The starting design is an 88-residue minibinder that lays its first strand along a strand of the target and rests its first helix across the neighbouring sheet. Its second helix and C-terminal tail reach a further patch. The target is a DUF3601 domain-containing protein, or possibly one domain of it.

Target sequence: MQQNNFNDIRIDTGKKIKKIFGNKIRGIEYYDVVEEAGHWSFKIGFFAYDYFYVVFTYELDIIGFSIEVGNGRLISVMNTHNCYSNTDMEAYIRRIVEELELRIPDKYLQTRGWL

Starting binder sequence: QSIVDVDGVYYEVTARKIEAEPPSPEYPYAYEVIIDGKPYTVYVKKKLSEELIHQLIKIAALAYHADPGVSGEELAEAYDEELRLLRQ

Here is the predicted structure of the unmutated complex.
């Protein structure tokens, strides 16, 4: 069991996103940060592949990745229920990378050197 | 009260709706964007939802990182271009 606090969760998640997405993302924003006794939440927003705006949400141990589809609406990348406390975050983020790339034309990815 | 990480360089960026005279009727909405204390007025075509404001924050940080001499007009152009390129 780790001695993690809210800031460790936020920082570690951001580091893993940066590590795993690599040069495929830019402009990582940490926002909507709430740290109260018994209530932790934050968002991490970034542009992926110059193609998607992606938002990671953490709230009360529940996590998920979404894409913004215009006018500010968010749609989940995967329709799964994940909790931070029992998720292999590196494996989870690598799966998100795969899911996003399936939604991008192969020619586009090849032109950018990402396929 | 957002922190934007651009290649390991961190910027404090805020954006909020303001009332300001637009430069033309095509750009009726104004947002004050402050990047590490430096203020800009950015005019946009549509009123921005909360998530679109956060997109503006990130685009502004990216543009400022590339050129700290960027103007508010250049920020608006960067924002318009990015919105045009994004897909669902």
């Amino acid at each position: 069991m780790q001695q993690n606090n809210f800031n460790d969760i936020r920082i570690d998640t951001g580091k893993k996103i940066k590590k795993i997405f690599g040069n495929k993302i830019r402009g990582i924003e940490y926002y909507d940060v709430v740290e109260e006794a018994g209530h932790w939440s934050f968002k991490i927003g970034f542009f992926a592949y110059d193609y998607f705006y992606v938002v990671f949400t953490y709230e009360l141990d529940i996590i998920g990745f979404s894409i913004e589809v215009g006018n500010g609406r968010l749609i989940s990348v995967m329709n799964t229920h994940n909790c931070y406390s029992n998720t292999d975050m590196e494996a989870y983020i690598r799966r998100i990378v795969e899911e996003l790339e399936l939604r991008i034309p192969d020619k586009y990815l090849q032109t950018r050197g990402w396929l | 009260q957002s922190i934007v990480d651009v290649d390991g360089v961190y910027y404090e960026v805020t954006a909020r709706k303001i009332e300001a005279e637009p430069p033309s009727p095509e750009y009726p909405y104004a947002y004050e964007v402050i990047i590490d204390g430096k203020p800009y007025t950015v005019y946009v075509k549509k009123k921005l939802s909360e998530e679109l404001i956060h997109q503006l924050i990130k685009i502004a940080a990216l543009a400022y990182h590339a050129d700290p001499g960027v103007s508010g007009e250049e920020l608006a152009e960067a924002y318009d271009e990015e919105l045009r390129l994004l897909r669902q």

Every structure here is a model, and every statement about binding rests on a computed assessment of the interface, with nothing measured.

The binder's I3 and D5 form backbone hydrogen bonds with the target's Y30 and I28. Along the first helix, binder residues H54 and K58 meet target E29, while Q55, K58, I59 and L62 gather around target F47. Near the C-terminus, binder E82 pairs with target R26, and binder R87 makes a backbone hydrogen bond with target Y51. All mutations are in the binder. Each variant is built on and compared with the incumbent, the best design up to that point.

The first variant combines E51R and H54R, and computed binding goes down sharply. In the starting helix, E51 hydrogen-bonds to target Y31 and forms a salt bridge with target K43, while H54 hydrogen-bonds to target E29. With the arginines, the model cannot place the binder reliably, so there are no new contacts to interpret. Two long, positive side chains may be hard to accommodate here, but their effects cannot be separated.

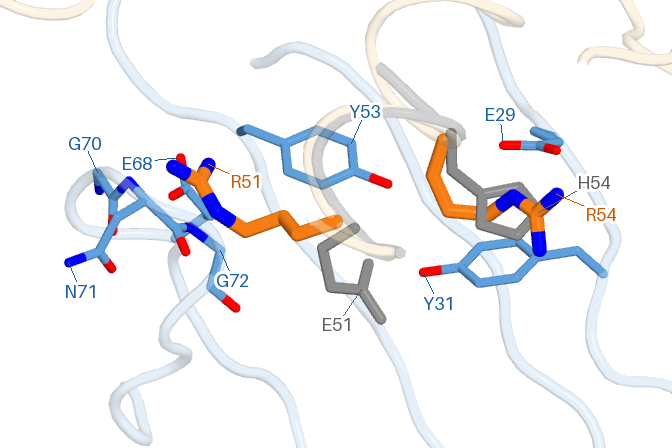
E51R and H54R laid onto the earlier pose near target E29, Y31 and Y53, with old side chains gray, new ones orange and target residues blue. Dashes in these pictures mark polar contacts in a single prediction; the text counts only contacts that most of the models share.

With H54F alone, computed binding also goes far down. Histidine both packs against target E29 and Y31 and hydrogen-bonds to the glutamate. Phenylalanine keeps a ring but has no polar atoms to offer a carboxylate, which may explain the loss. The binder adopts a different pose, with F54 against target F52 and V69.

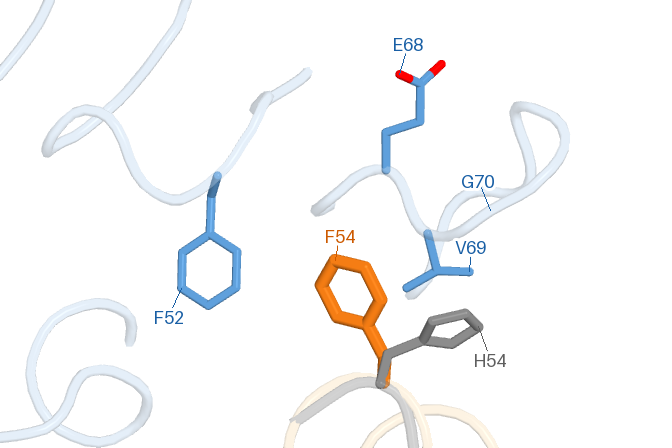
H54F near target F52 and V69, with the old binder laid onto the new pose.

Pairing G8Y with E50R leaves computed binding about level. The binder's loop gains a tyrosine that rests on target K18, where glycine had no stable contact. On the helix, R50 turns a like-charge encounter with target D32 into a salt bridge. Both changes look helpful, yet the incumbent stays, a reminder that added contacts need not improve a prediction.

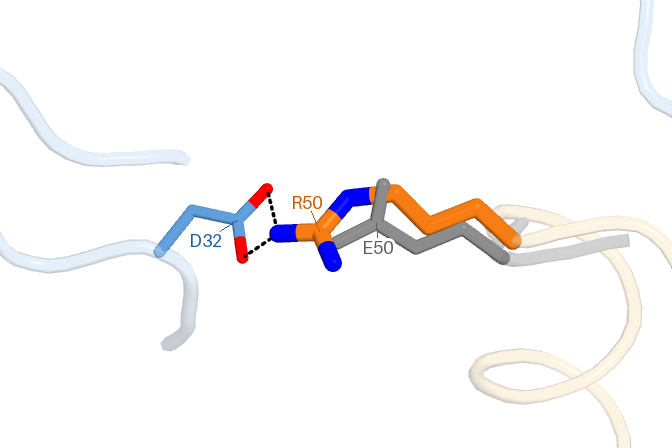
E50R beside target D32.

Next come I3F and D5F in the first strand, and computed binding goes down steeply. Both positions keep their backbone hydrogen bonds, and F5 packs against target Y30, but the aspartate's salt bridge to target K18 is gone. Farther away, binder E51 loses its salt bridge to target K43, and binder L52 leaves target N71. The lost charge pair or the bulk of the rings may be responsible. Strand pairing alone evidently does not preserve the prediction.

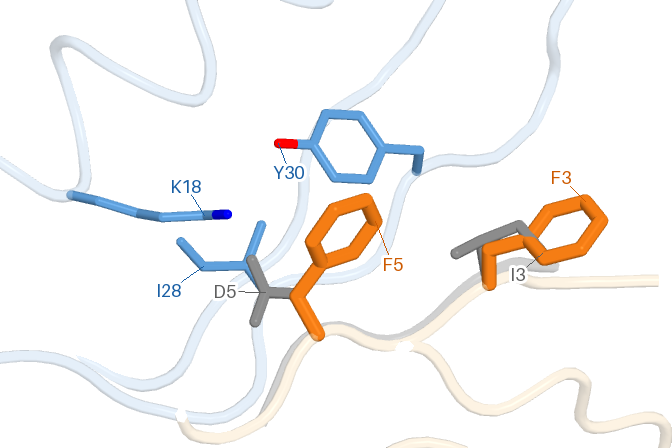
D5F and I3F with target K18, I28 and Y30.

When L62M and L85R are introduced together, computed binding goes up, and this variant becomes the incumbent. On the first helix, M62 covers the same target residues as leucine did: R26, G27 and F47. Its unbranched, flexible side chain may fit that surface more comfortably. On the second helix, L85 only grazed target D50, and R85 now sits near the like charge of target R26. The binder's E50 also ceases to crowd target D32. These contacts give no clear account of the gain.

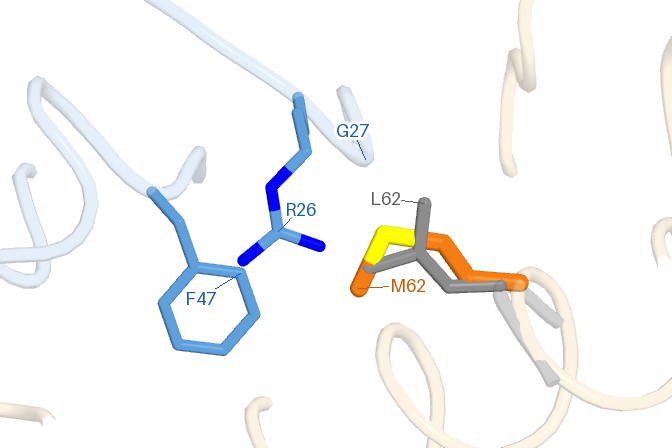
L62M against target R26, G27 and F47.

E51T with I59V sends computed binding up again, and both mutations are carried forward. Position 51 gives up the glutamate's bonds to target Y31 and K43. The shorter threonine instead packs against target Y53, E68 and G72 and hydrogen-bonds to the backbone of G72, a residue that binder L52 now touches too. V59 stays on target F47, as isoleucine did. A plausible reading is that a small polar residue lets this end of the helix nestle against the target's loop, though the valine may contribute.

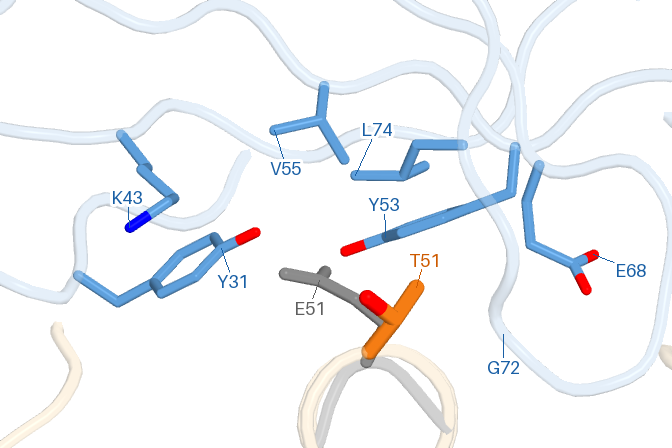
E51T among target Y31, K43, Y53, E68 and G72.

The next variant carries S49A and R87I, and computed binding goes down. The binder's loop residue 49 is at the margin of the interface, brushing target N71 as either serine or alanine. In the tail, I87 retains the backbone hydrogen bond and packing with target Y51. The contacts change too little to explain the decline, and neither mutation is adopted.

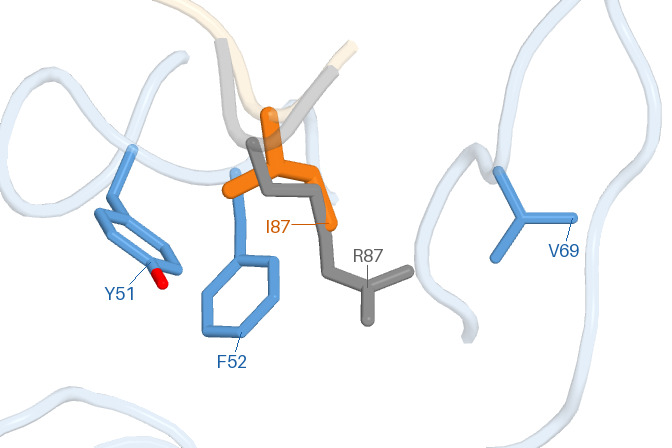
R87I near target Y51, F52 and V69.

Tested by itself, H54R brings computed binding down. Arginine still packs against target E29 and Y31, and it replaces the histidine's hydrogen bond with a salt bridge to E29. A charge pair is therefore no automatic upgrade. Together with the phenylalanine result, this suggests that the site prefers a side chain that is both compact and polar.

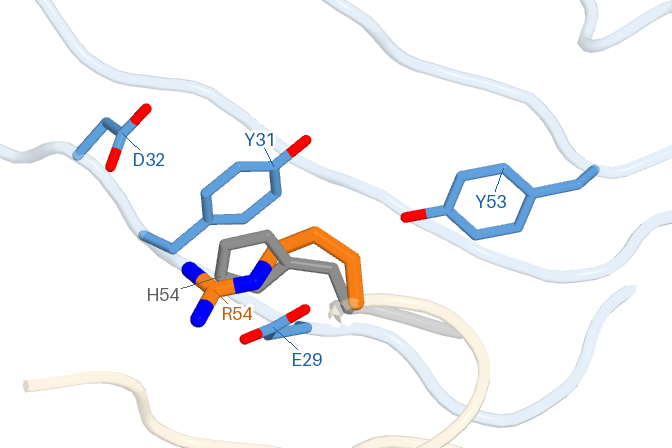
H54R with target E29, Y31, D32 and Y53.

Computed binding also goes down with V6T. This valine in the first strand makes only glancing contact with target G27, and threonine has no consistent contact at all. So small a difference at the interface explains little. Exchanging a methyl group for a hydroxyl might instead disturb the binder's own packing.

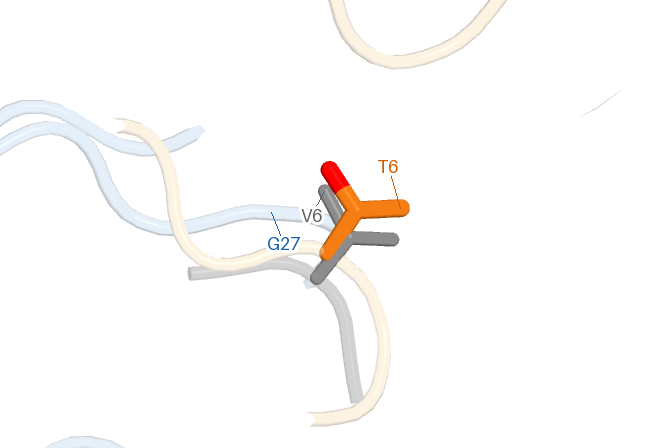
V6T near target G27.

With K58L, computed binding goes up, giving a new incumbent. The lysine lay along target G45, F46, F47 and Y53, forming a salt bridge with E29 and a hydrogen bond with Y53. Leucine surrenders both polar interactions and packs against target G27, I28, F46 and F47. Burying a charge costs favourable interactions with water, so a nonpolar side chain probably suits this largely hydrophobic patch better. Elsewhere, binder R87 gains a salt bridge and a hydrogen bond with target E68.

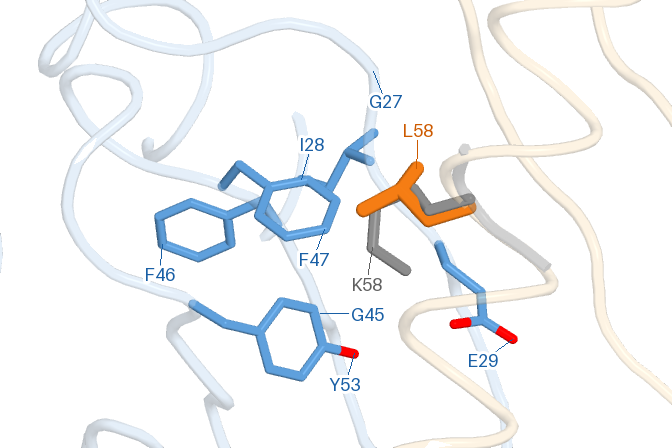
K58L among target G27, I28, E29, F46, F47 and Y53.

Combining D5L and R87I takes computed binding down. L5 keeps its backbone bond and packing with target I28 but cannot form the salt bridge to target K18. I87 likewise holds on to target Y51 while losing the arginine's contacts with F52, V69 and E68. Either mutation could be responsible. Each position has now been made hydrophobic in two losing variants, though never alone.

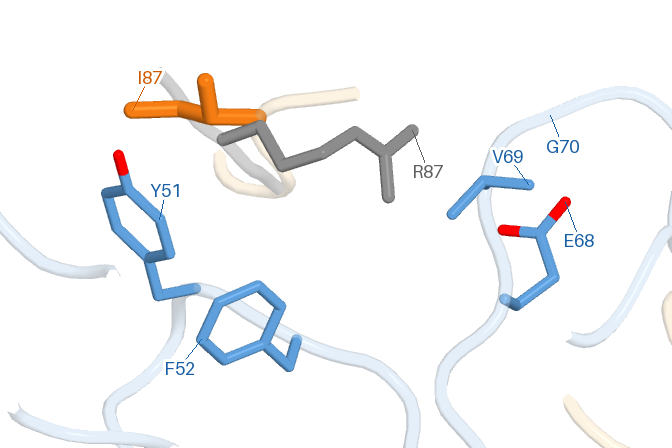
R87I with target Y51, F52, E68 and V69.

R85L restores the starting residue, and computed binding holds steady. Leucine removes the positive charge near target R26 and once more just brushes target D50. The incumbent keeps R85, but this reversion suggests that the earlier gain from L62M and L85R owed more to the methionine.

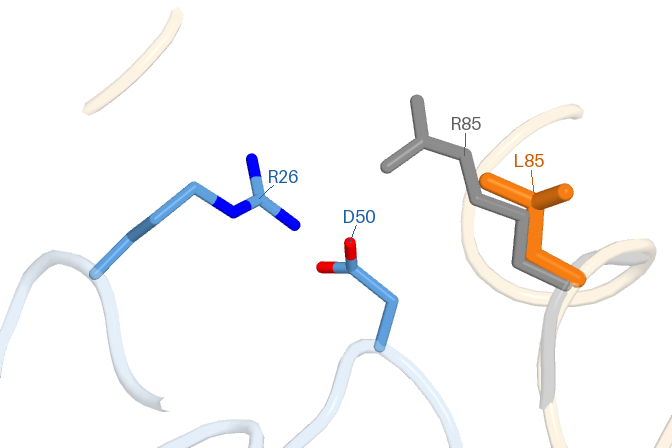
R85L near target R26 and D50.

Little changes in computed binding with Q1M and R85K. At the binder's N-terminus, glutamine skims target Y30 and Y31, and methionine skims only Y30. K85 preserves the positive charge near target R26. Both positions appear too peripheral for these exchanges to matter, and the incumbent stands.

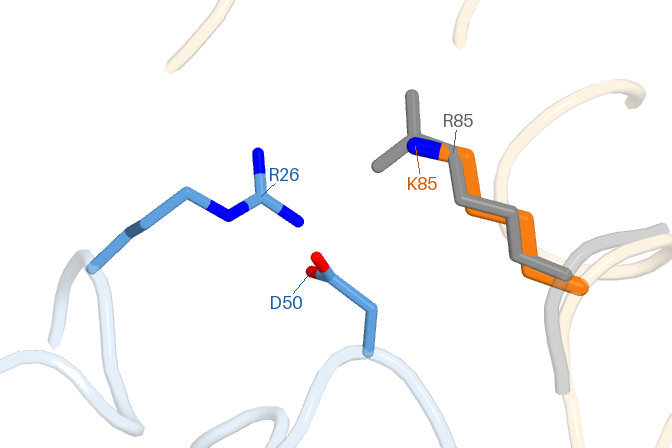
R85K near target R26 and D50.

V59S together with E82D also leaves computed binding roughly where it was. Serine scarcely reaches target F47, on which valine packed. The shorter D82 maintains the salt bridge with target R26 and now touches F47 itself, so the changes may offset one another. Binder R87 loses its salt bridge with target E68, at no evident net cost. Neither mutation is kept.

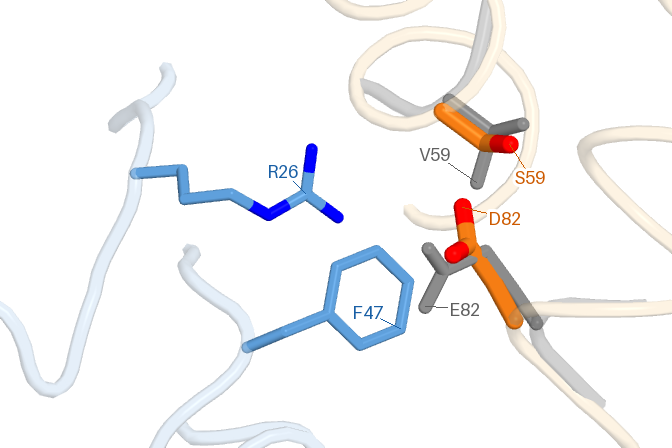
E82D and V59S with target R26 and F47.

At the last residue, Q88M makes no appreciable difference to computed binding. Glutamine lightly touches target Y51 and P105, while methionine finds no lasting contact. A hydrophobic side chain has little to offer unless it is held against a surface, which a mobile chain end may not manage.

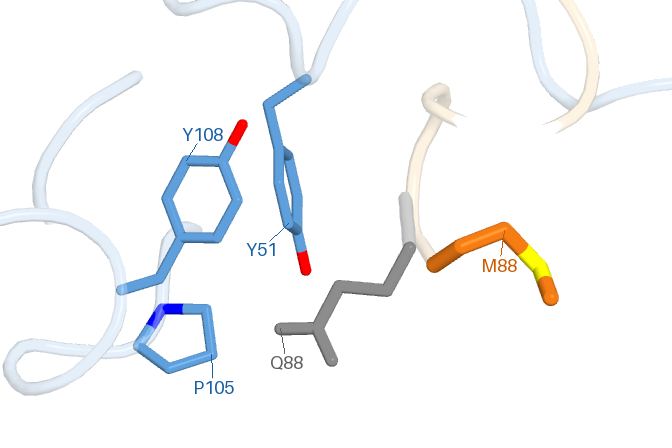
Q88M near target Y51, P105 and Y108.

H54F returns alongside Q55Y, and computed binding goes down. This time F54 stays against target E29 and Y31 and also reaches D32, but the hydrogen bond to E29 is absent. Y55 packs on target F47 and Y53 as glutamine did, without its hydrogen bond to E68. Losing these polar links is a plausible cause. Since H54F was unfavourable alone, the variant says little about Y55 itself.

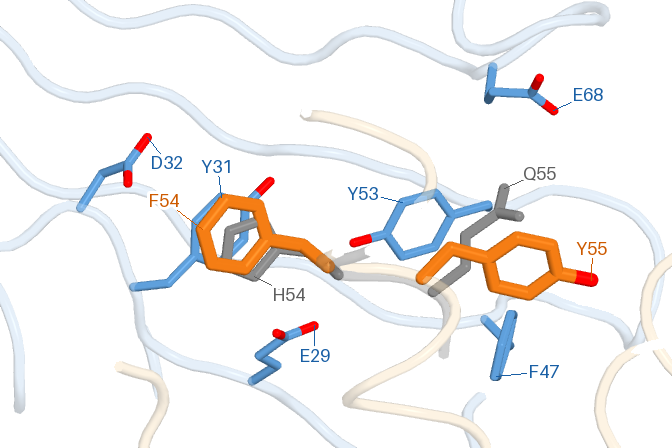
H54F and Q55Y with target E29, Y31, F47, Y53 and E68.

Reversing a charge with R85D leaves computed binding essentially unchanged. Aspartate ends the like-charge encounter with target R26 but makes only faint contact with target D50, Y51, Y108 and R112. Binder R87 loses its bonds to target E68, again without an evident penalty. Position 85 has now tolerated positive, negative and nonpolar side chains.

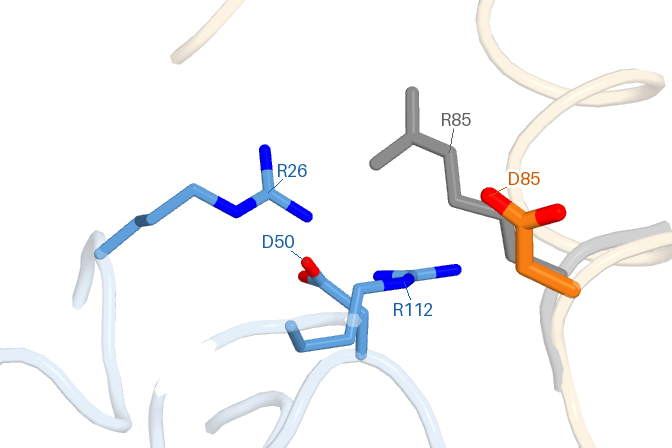
R85D near target R26, D50 and R112.

The best design overall is the incumbent established by K58L. It carries E51T, K58L, I59V, L62M and L85R, its computed binding is far above that of the start, and its interface is predicted with confidence.

Final binder sequence: QSIVDVDGVYYEVTARKIEAEPPSPEYPYAYEVIIDGKPYTVYVKKKLSETLIHQLILVAAMAYHADPGVSGEELAEAYDEELRRLRQ

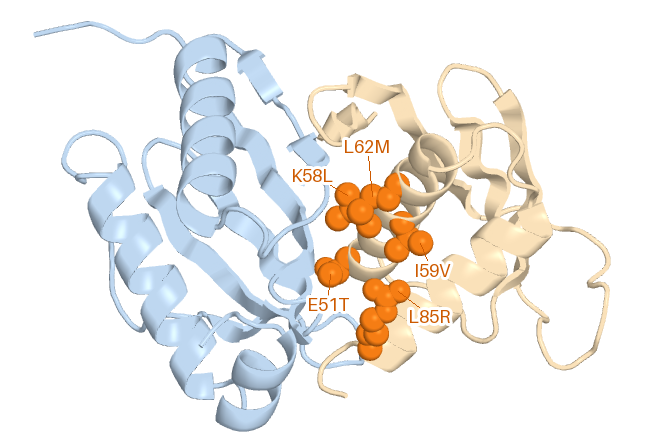
The whole final complex, with the target pale blue, the binder pale orange and side chains that differ from the start as orange spheres.

For this target, the predictions favor a binder that pairs a strand with target I28 and Y30 and covers the patch around target G27 and F47 with nonpolar helix side chains. Leucine at binder position 58 is the clearest single gain, with methionine at 62 a likely contributor. Around that patch, the favored residues are polar and modest in size: threonine at 51 against the target's G72 loop, histidine at 54 on target E29, and glutamine at 55 reaching target E68. The evidence for 51 and 55 comes only from paired mutations.

The predictions also favor keeping binder V6 and, less conclusively, D5 opposite target K18 and R87 along target Y51. An acidic residue at binder position 82 pairs with target R26 at either length tried. Binder positions 1, 85 and 88 appear tolerant and offer little to gain. The choices to avoid are arginine or phenylalanine at 54, the pair of aromatic rings at 3 and 5, and a lysine at 58, where hydrophobic packing is predicted to serve better than a salt bridge.